Biochemist: The target is a putative bacterial pterin-4-alpha-carbinolamine dehydratase: MSKTLSDTDLTTALADLTGWAQDGRAIHRSFKFADFPAAWGFMTRVALMAEKADHHPDWSNSYNRVEVALTSHDAGGVTERDIALAKKINAALES

The starting binder is an antibody Fv: VH: EVQLVQSGAEVKKPGSSVKVSCKASGGTFRDYTISWVRQAPGQGLEWMGVIVLLNGRTDYAQKFQGRVTITADESTSTAYMELSSLRSEDTAVYYCARVPAVDTPDPVTYWGQGTLVTVSS VL: NFMLTQPHSVSESPGKTVTISCTRSSGGIRLFIVQWYQQRPGSAPTTVIYRASERPSGVPDRFSGSIDSSSNSASLTISGLKTEDEADYYCQSDGSSPNAWVFGGGTKLTVL

The two are predicted to dock like this:
Amino acid sequence: MSKTLSDTDLTTALADLTGWAQDGRAIHRSFKFADFPAAWGFMTRVALMAEKADHHPDWSNSYNRVEVALTSHDAGGVTERDIALAKKINAALES
Amino acid sequence: EVQLVQSGAEVKKPGSSVKVSCKASGGTFRDYTISWVRQAPGQGLEWMGVIVLLNGRTDYAQKFQGRVTITADESTSTAYMELSSLRSEDTAVYYCARVPAVDTPDPVTYWGQGTLVTVSS
Amino acid sequence: NFMLTQPHSVSESPGKTVTISCTRSSGGIRLFIVQWYQQRPGSAPTTVIYRASERPSGVPDRFSGSIDSSSNSASLTISGLKTEDEADYYCQSDGSSPNAWVFGGGTKLTVL
């Protein structure tokens, strides 16, 4: 049972999450890649991470750009699960 | 034919401001971004910031945050970079560079000719 | 934040081949834009390679670009060196967000 982060804990968590910002009851990040194959490859890797975590983003893609939003619908806001997935998503940029 | 034509060289005193223009021709102006890059004598290229011409959004390098302002005027197809509180270490050649903001057949970066700004007493 | 590392200088004789490396400190280089610029003394930079490996119209086919994912680096290779190739060469990449450009430190190519 995941609990939404307090405003203080969310602010602290976002300070260490490059590129992510609060957007209402979600956190979001915009990504820009070299081309569509790079963007699609990134999304494919994230999709596998999301399935393994049983936690899936709300996202879209247009050519080399990807928009990702994370929230925990069952909790009505951002939980530690969203923060954990955002960290893994950022780590996918390393390879 | 793509051309970026910049304003002429300037000599400025410390503490003053400079505003460099970059007139872009070729293509549809709002389809691009304009980045500003400077080069101090004998040094490498240093990115200063960018304007997305479609919507006017700007991003600045942390080093220049608070001192640089990038603007654009679509009616004249001209971008501007203003640097305030000038110091001697701001002496450099300032370049504008154009990059597609949308998917386009010609993704090549084109550079202006450069504008020398000399800051001296 | 990331850095691009280039050798400070390289030299080679006319007719030979030189390779200039550009190593990205973080973020998989194959995921991001990679550009190469040539700057002759007193002149503005010009693009010689875009999208890591493509040449703009008018750039000779002796200029080529490549990516090596295992070393997280890009390379500019110039074959059949000519004295006119003597210039500074910069690699450039960006992060996926924000829209910041990062340049390598530049490489001075000497053709003797």
């Amino acid at each position: 049972m995941s609990k939404t982060l307090s405003d203080t804990d969310l602010t602290t968590a976002l300070a260490d999450l490059t590129g992510w910002a609060q957007d209402g009851r979600a956190i979001h990040r915009s990504f820009k890649f070299a081309d569509f194959p790079a963007a699609w490859g990134f999304m494919t890797r994230v999709a596998l991470m999301a399935e393994k975590a049983d936690h899936h983003p709300d996202w879209s893609n247009s050519y080399n750009r990807v928009e990702v939003a994370l929230t925990s619908h069952d909790a009505g806001g951002v939980t530690e699960r969203d923060i954990a997935l955002a960290k893994k998503i950022n780590a996918a940029l390393e390879s | 034919e793509v051309q970026l034509v910049q304003s002429g060289a300037e000599v400025k005193k410390p503490g003053s401001s400079v505003k460099v223009s970059c007139k872009a021709s070729g293509g549809t102006f709002r389809d691009y971004t304009i980045s500003w890059v400077r080069q101090a004598p004998g040094q490498g290229l240093e990115w200063m910031g960018v304007i997305v011409l479609l919507n006017g959004r700007t991003d600045y390098a942390q080093k220049f945050q608070g001192r640089v302002t990038i603007t654009a005027d679509e009616s004249t197809s001209t971008a501007y970079m203003e640097l305030s509180s000038l110091r001697s270490e701001d002496t450099a050649v300032y370049y504008c560079a154009r990059v597609p903001a949308v998917d386009t057949p010609d993704p090549v970066t084109y550079w202006g000719q450069g504008t020398l700004v000399t800051v001296s007493s | 934040n990331f850095m691009l590392t280039q050798p400070h200088s390289v030299s080679e004789s006319p007719g030979k081949t030189v390779t200039i490396s550009c190593t990205r400190s973080s973020g998989g280089i194959r995921l991001f834009i990679v550009q190469w610029y040539q700057q002759r003394p007193g002149s503005a930079p010009t693009t010689v390679i875009y999208r890591a490996s493509e040449r703009p119209s008018g750039v000779p086919d002796r200029f080529s670009g490549s990516i090596d994912s295992s070393s997280n680096s890009a390379s500019l290779t110039i074959s059949g060196l000519k004295t006119e190739d003597e210039a500074d060469y910069y690699c450039q990449s960006d992060g996926s967000s924000p829209n910041a450009w990062v340049f390598g430190g530049g490489t001075k190519l000497t053709v003797l």

How does it sit?

Structural biologist: Every structure and binding outcome here comes from computation rather than measurement. H: and L: mark the binder's heavy and light chains, target residues have no prefix, and numbering is sequential along each chain.

The light chain dominates. In CDR-L1, L:Leu31 and L:Phe32 rest against Leu93, while backbone hydrogen bonds reach Ala34, Leu93 and Glu94. CDR-L3 follows the strand from Arg29 to Lys32, where L:Asp94 forms a salt bridge. CDR-H3 meets Tyr63.

Biochemist: H:Asp103 lies against Tyr63, and L:Arg30 hydrogen-bonds to the Ser95 backbone near the like-charged Arg45. Can a variant with H:Asp103→Val and L:Arg30→Leu out-bind the starting design?

Structural biologist: No, it is predicted to fall far short. No reliable binding arrangement emerges, so the contacts cannot say which change is responsible.

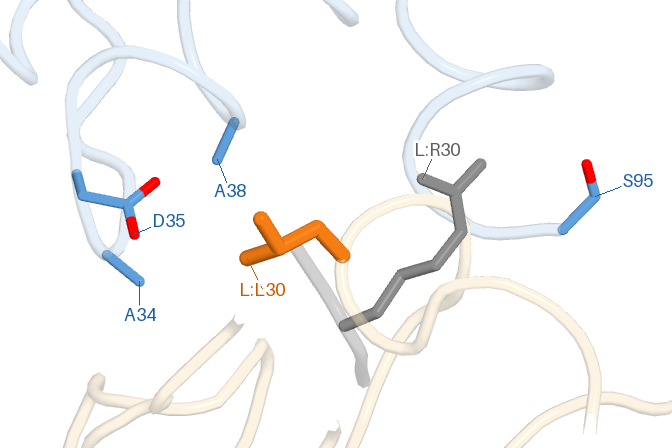
L:Arg30→Leu near Ala34, Asp35, Ala38 and Ser95, with the old side chain gray, the new one orange and target residues blue. Throughout, dashed lines are the polar contacts of just the one model drawn; the description keeps to bonds found in a majority of the models.

Biochemist: The L:Gly27 backbone hydrogen-bonds to Glu94, and L:Arg51 in CDR-L2 grazes Tyr63. Do L:Gly27→His and L:Arg51→Asp reduce the binder's hold?

Structural biologist: Yes, the predicted hold is greatly reduced, and the binder's placement becomes uncertain. Losing glycine's flexibility or reversing a charge could each contribute.

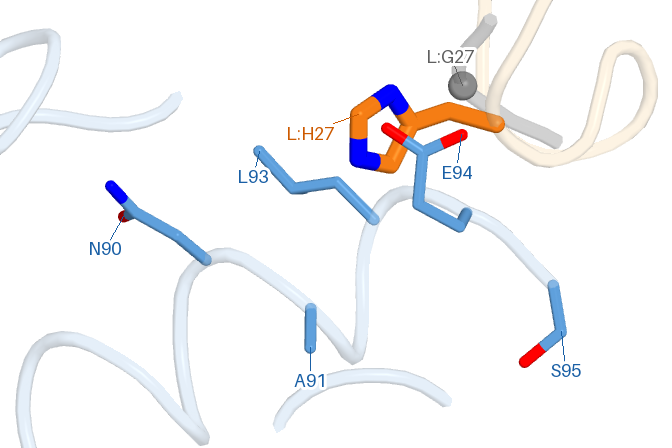
L:Gly27→His near Leu93, Glu94 and Ser95, with the variant laid onto the earlier design's pose.

Biochemist: Does H:Asp103→Val alone, at the Tyr63 contact, weaken or strengthen the association?

Structural biologist: It sharply weakens the modelled association, again leaving no dependable pose. This change is therefore damaging by itself. Perhaps valine, which branches close to the backbone, suits the loop's shape poorly.

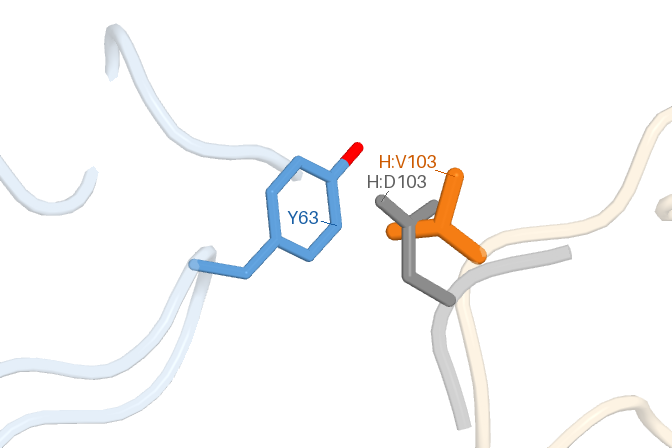
H:Asp103→Val beside Tyr63, superimposed on the earlier design's pose.

Biochemist: L:Ile33 in CDR-L1 lightly brushes Lys32, Phe33 and Ala34. True or false: L:Ile33→Asp would boost affinity.

Structural biologist: False; predicted affinity drops steeply, and the binder finds no convincing position. Isoleucine may support the loop through nonpolar packing that a charged side chain cannot supply.

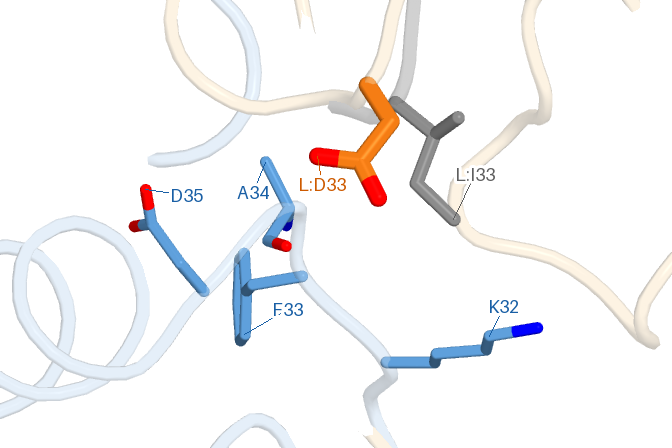
L:Ile33→Asp near Lys32, Phe33, Ala34 and Asp35, overlaid on the earlier design's pose.

Biochemist: L:Asn99 in CDR-L3 only just reaches Lys32. Is L:Asn99→Asp a gain or a loss for binding?

Structural biologist: A large predicted gain, making this the running best. Aspartate forms salt bridges with both Lys32 and Arg65. Elsewhere, L:Pro98 settles against Phe31, and H:Arg57 comes near Arg65. A negative charge between two positive side chains, added with almost no change in size, probably outweighs any repulsion between the arginines.

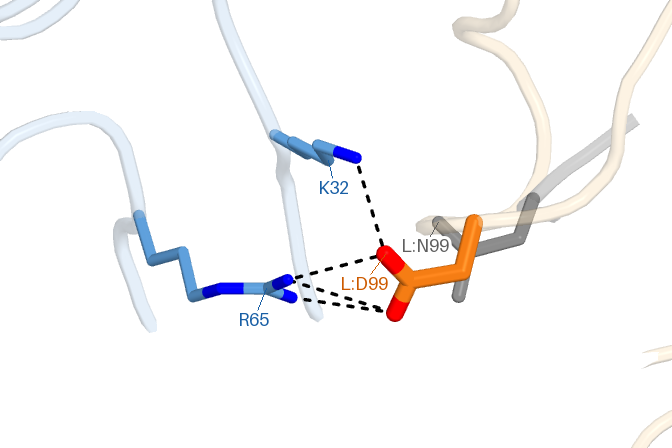
L:Asn99→Asp with Lys32 and Arg65.

Biochemist: In that design, L:Gly27 bonds to Glu94, L:Phe32 leans on Leu93, and L:Arg51 hydrogen-bonds to Tyr63. Can L:Gly27→Leu, L:Phe32→Met and L:Arg51→Ile together out-bind the running best?

Structural biologist: No, the variant falls far short in the prediction. With no trustworthy pose, the loss cannot be traced to any one change.

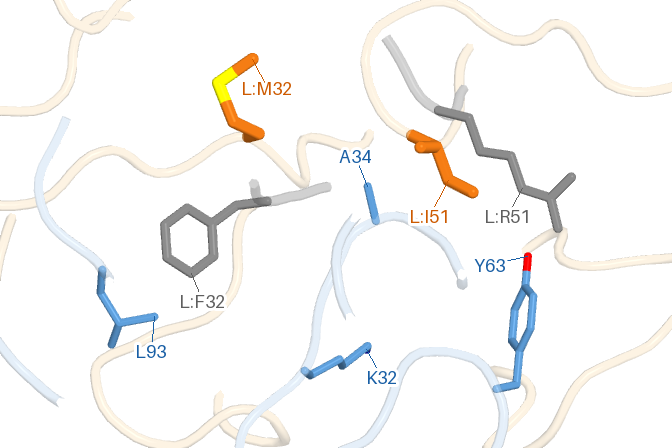
L:Phe32→Met and L:Arg51→Ile among Lys32, Ala34, Tyr63 and Leu93.

Biochemist: In CDR-H3, the H:Ala101 backbone bonds to Arg65 and H:Asp103 touches Tyr63, while L:Gly28 shares a backbone hydrogen bond with Leu93. Do H:Ala101→Tyr, H:Asp103→Pro and L:Gly28→Ile loosen the hold?

Structural biologist: No, the computed hold becomes firmer, and all three are carried forward. H:Tyr101 lies against Arg65, H:Pro103 keeps the Tyr63 contact, and L:Ile28 retains the backbone bond while covering Leu93, Glu94 and Ser95. L:Arg30 leaves Arg45 and Ser95, L:Arg51 loses its Tyr63 bond, and L:Asp94 nestles against Lys32. Added packing plausibly helps, though no single change can take the credit.

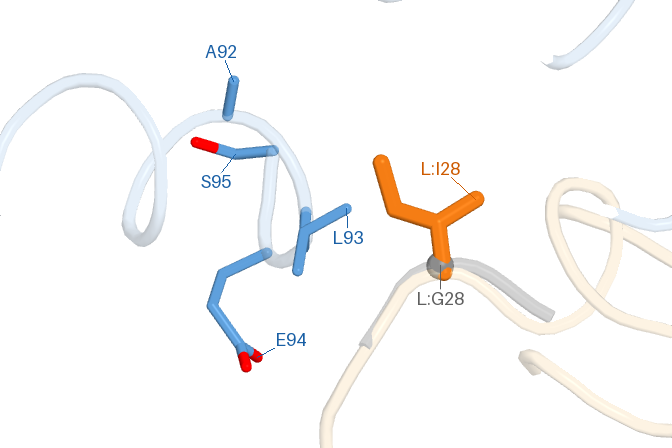
L:Gly28→Ile beside Ala92, Leu93, Glu94 and Ser95.

Biochemist: L:Gly27 still bonds to Glu94, and L:Ile33 now rests on Ala34. Do L:Gly27→Phe and L:Ile33→Trp weaken or strengthen the association?

Structural biologist: They are predicted to weaken it greatly. L:Phe27 adds packing with Leu93 and Glu94, and L:Trp33 contacts Ala34 and Asp35, bonding to the Ala34 backbone. However, L:Asp94 loses its packing against Lys32. The bulky rings may distort the fit even as they add contacts.

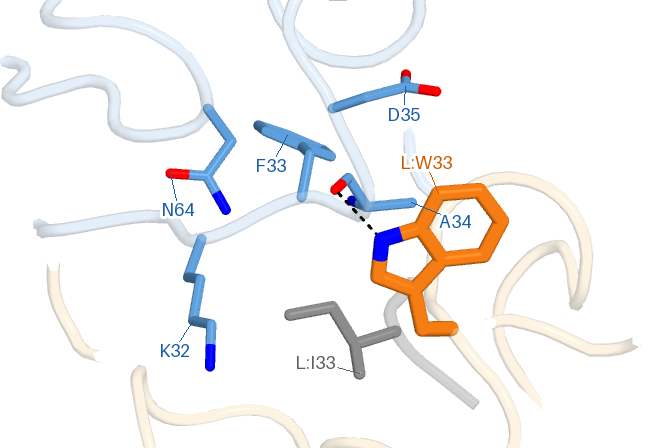
L:Ile33→Trp near Lys32, Ala34, Asp35 and Asn64.

Biochemist: H:Tyr101 contacts Arg65, the L:Ser96 backbone bonds to Arg29, and L:Pro98 spans Ser30, Phe31 and Lys32. True or false: H:Tyr101→Glu, L:Ser96→Tyr and L:Pro98→Tyr would boost affinity.

Structural biologist: False; expected affinity goes far down. H:Glu101 forms a salt bridge with Arg65, L:Tyr96 reaches Thr18, Leu93 and Glu94, and L:Tyr98 bonds to Arg65 and Glu67. But the salt bridge from L:Asp94 to Lys32 disappears, suggesting that CDR-L3 has shifted against the strand.

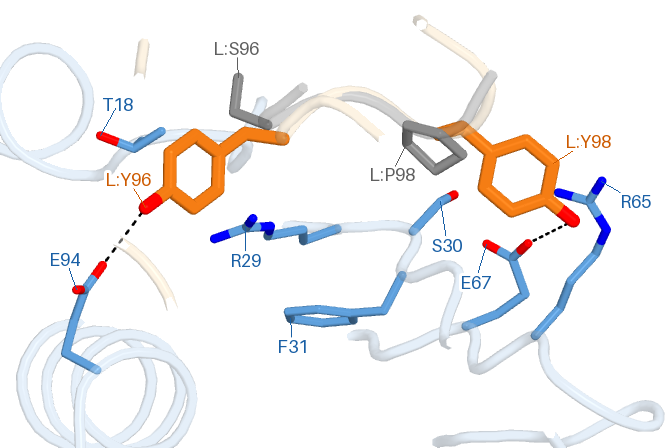
L:Pro98→Tyr and L:Ser96→Tyr with Thr18, Arg29, Ser30, Arg65, Glu67 and Glu94.

Biochemist: L:Ile33 sits on Ala34, and L:Asp99 pairs with Lys32 and Arg65. Is L:Ile33→His with L:Asp99→Gln a gain or a loss?

Structural biologist: Seemingly a heavy loss, with no settled pose in the prediction. Neutral glutamine cannot keep those salt bridges, a likely cause, although histidine may also contribute.

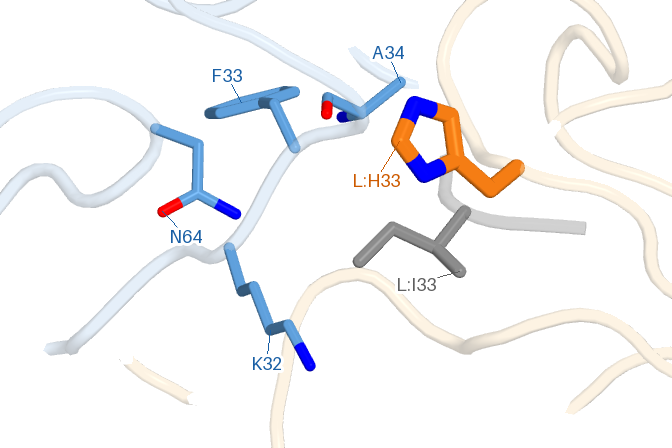
L:Ile33→His near Lys32, Phe33, Ala34 and Asn64.

Biochemist: L:Arg30 now merely skims Ala34. Can the L:Arg30→Gly variant out-bind the running best?

Structural biologist: No, it roughly ties in the prediction, so arginine stays. Glycine skims Ala34 too, and the side chain appears to add little in this design.

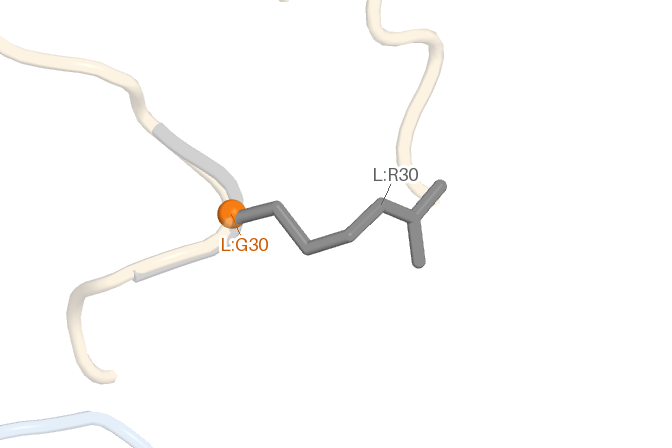
L:Arg30→Gly, with no target residue close enough to be drawn.

Biochemist: L:Leu31 touches Leu93 and pairs backbones with Ala34, L:Arg51 grazes Tyr63, and L:Pro98 lies along Ser30 to Lys32. Do L:Leu31→Val, L:Arg51→Tyr and L:Pro98→Val reduce the hold?

Structural biologist: Yes, the modelled hold is much reduced, and no credible placement remains. Shortening leucine or losing proline's rigidity might unsettle the loops, but the effects cannot be separated.

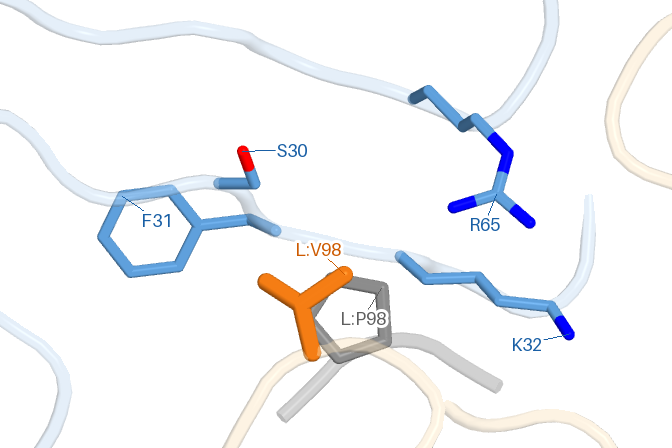
L:Pro98→Val beside Ser30, Phe31, Lys32 and Arg65.

Biochemist: Does L:Leu31→Thr alone, at that contact with Leu93 and Ala34, weaken or strengthen the association?

Structural biologist: It weakens the predicted association severely. Threonine keeps the Ala34 backbone bond but loses Leu93, and L:Ile28 also lets go of Leu93 and Glu94. Leucine's longer, nonpolar side chain probably anchors this stretch of CDR-L1 against the end of the target's helix.

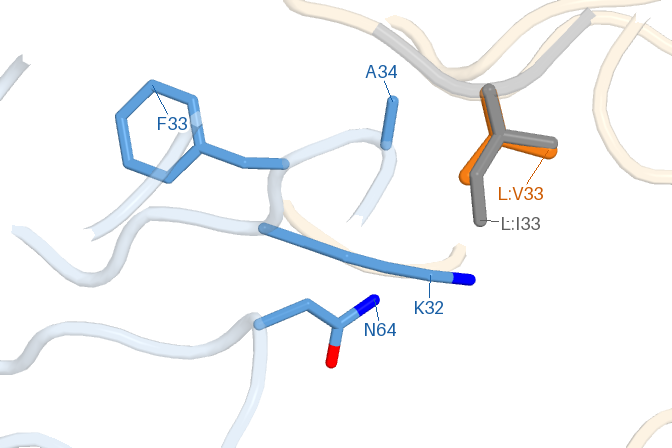
L:Ile33→Val near Lys32, Phe33, Ala34 and Asn64.

Biochemist: L:Ser26 brushes Glu94, L:Ile33 rests on Ala34, and the L:Ser96 backbone bonds to Arg29. True or false: L:Ser26→Thr, L:Ile33→Val and L:Ser96→Asn, the variant that comes just before L:Leu31→Thr, would boost affinity.

Structural biologist: False; computed affinity stays about level, and the changes are not kept. L:Thr26 still brushes Glu94, L:Val33 eases away from Ala34, and L:Asn96 keeps the Arg29 bond while touching Thr18. These conservative changes probably preserve the loop shapes.

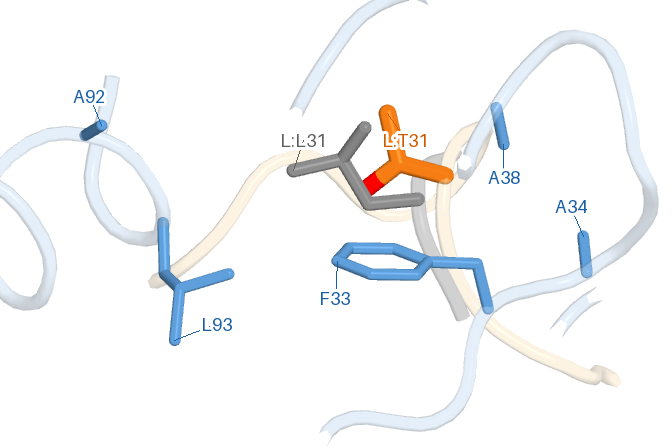
L:Leu31→Thr among Phe33, Ala34, Ala38, Ala92 and Leu93.

Biochemist: L:Asp99 bridges Lys32 and Arg65. Is the reversion L:Asp99→Asn a gain or a loss?

Structural biologist: A large predicted loss. Both salt bridges vanish, leaving a faint contact with Lys32, and H:Arg57 no longer sits near Arg65. Since the two side chains are nearly the same size, charge is very likely what matters.

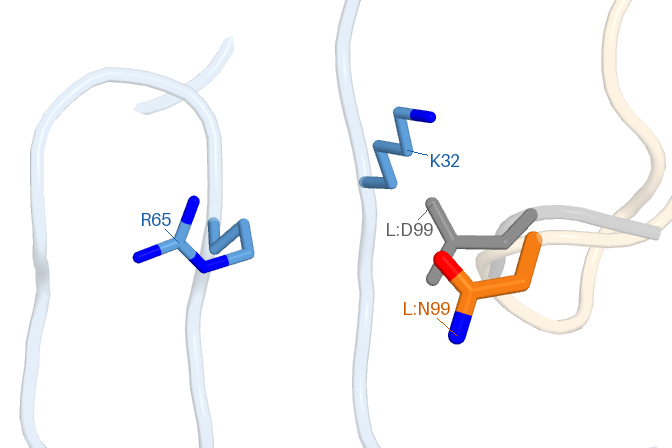
L:Asp99→Asn with Lys32 and Arg65.

Biochemist: Neither H:Val99 in CDR-H3 nor L:Ser97 in CDR-L3 now touches the target consistently. Can H:Val99→Asp with L:Ser97→Ile out-bind the running best?

Structural biologist: Yes, it is predicted to, and both changes join the running best. H:Asp99 forms another salt bridge with Lys32, while L:Ile97 makes no lasting contact. The added charge pair is the likelier explanation, although neither change appears alone.

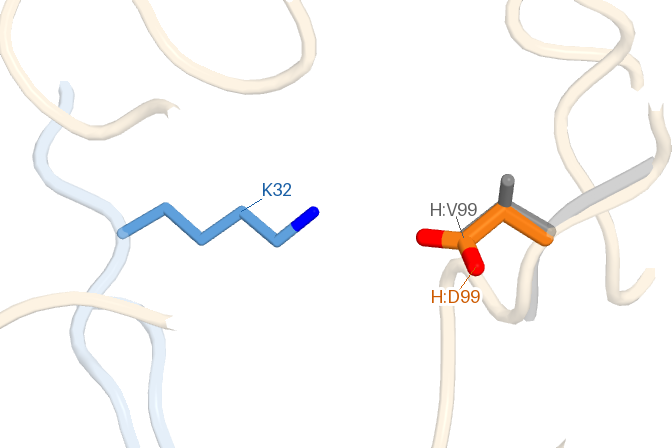
H:Val99→Asp beside Lys32.

Biochemist: L:Leu31 and L:Phe32 both meet Leu93, and L:Asp99 pairs with Lys32 and Arg65. Do L:Leu31→Met, L:Phe32→Leu and L:Asp99→Glu loosen the hold?

Structural biologist: Yes, the predicted hold is reduced. L:Met31 keeps the Ala34 bond but lies against Phe33 and Ala38, and L:Leu32 only grazes Ala34. L:Glu99 preserves both salt bridges and L:Ile97 reaches Gly19, yet H:Asp99 loses its Lys32 bridge and H:Pro103 its Tyr63 packing. Giving up contact with Leu93, or lengthening the acid, may shift the binder.

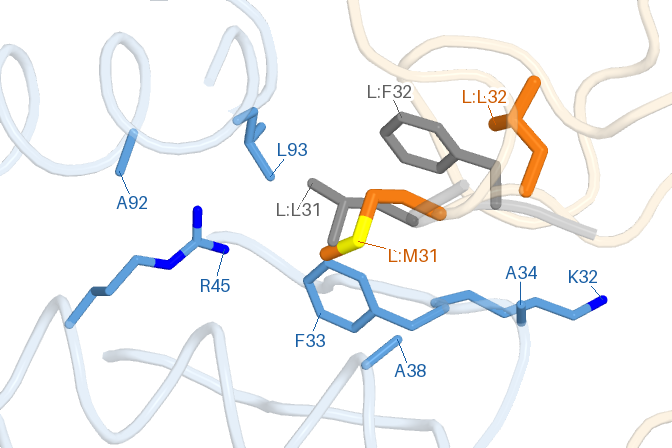
L:Leu31→Met and L:Phe32→Leu near Phe33, Ala34, Ala38 and Leu93.

Biochemist: H:Tyr101 meets Arg65 through packing and a backbone bond, while L:Arg30 skims Ala34. Do H:Tyr101→Asn and L:Arg30→Ile weaken or strengthen the association?

Structural biologist: They weaken it in the prediction. H:Asn101 keeps the backbone bond but trades the packing for another hydrogen bond to Arg65, and L:Ile30 hardly reaches Ala34. Since glycine is tolerated in place of L:Arg30, losing the aromatic ring is the more plausible cause.

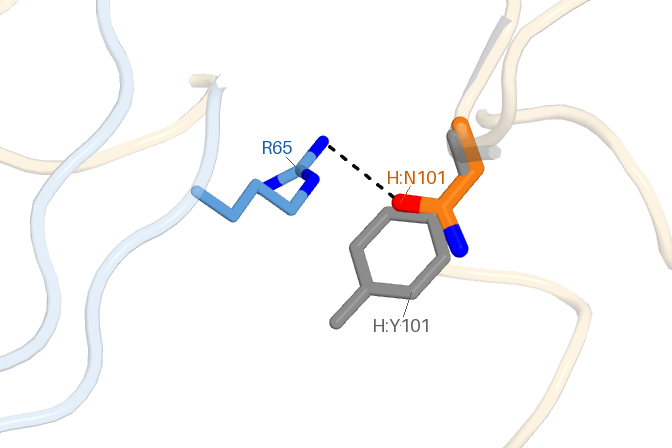
H:Tyr101→Asn beside Arg65.

Biochemist: Which design is best overall?

Structural biologist: The one carrying H:Val99→Asp, H:Ala101→Tyr, H:Asp103→Pro, L:Gly28→Ile, L:Ser97→Ile and L:Asn99→Asp. It is predicted to bind far better than the start, with a confidently modelled interface. Its sequence is: VH: EVQLVQSGAEVKKPGSSVKVSCKASGGTFRDYTISWVRQAPGQGLEWMGVIVLLNGRTDYAQKFQGRVTITADESTSTAYMELSSLRSEDTAVYYCARDPYVPTPDPVTYWGQGTLVTVSS VL: NFMLTQPHSVSESPGKTVTISCTRSSGIIRLFIVQWYQQRPGSAPTTVIYRASERPSGVPDRFSGSIDSSSNSASLTISGLKTEDEADYYCQSDGSIPDAWVFGGGTKLTVL

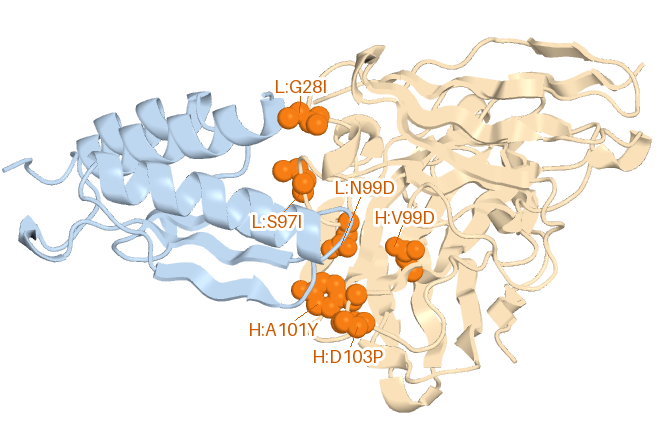
The whole final complex, with the target pale blue, the binder pale orange and side chains that differ from the start as orange spheres.

Biochemist: What does this target want from a binder?

Structural biologist: The predictions favor negative charge around Lys32 and Arg65. L:Asp99 has the clearest support, with L:Asp94 and H:Asp99 also pairing with Lys32. They likewise favor nonpolar cover over Leu93, centered on L:Leu31 and flanked by L:Ile28 and L:Phe32, with backbone bonds to Ala34, Leu93 and Glu94. Rings complete the fit: H:Tyr101 on Arg65, H:Pro103 on Tyr63 and L:Pro98 along the strand, though their support comes from combined changes.

Avoid neutralizing L:Asp99, putting a short polar residue in place of L:Leu31, or making L:Ile33 acidic. Valine in place of H:Asp103 also fares badly in the starting design. Bulky replacements for L:Gly27 and L:Ile33 appear only in losing combinations, so the predictions favor keeping the glycine and a modest aliphatic side chain there. Extra contacts seem to help only when the charge pairs and the Leu93 packing stay undisturbed.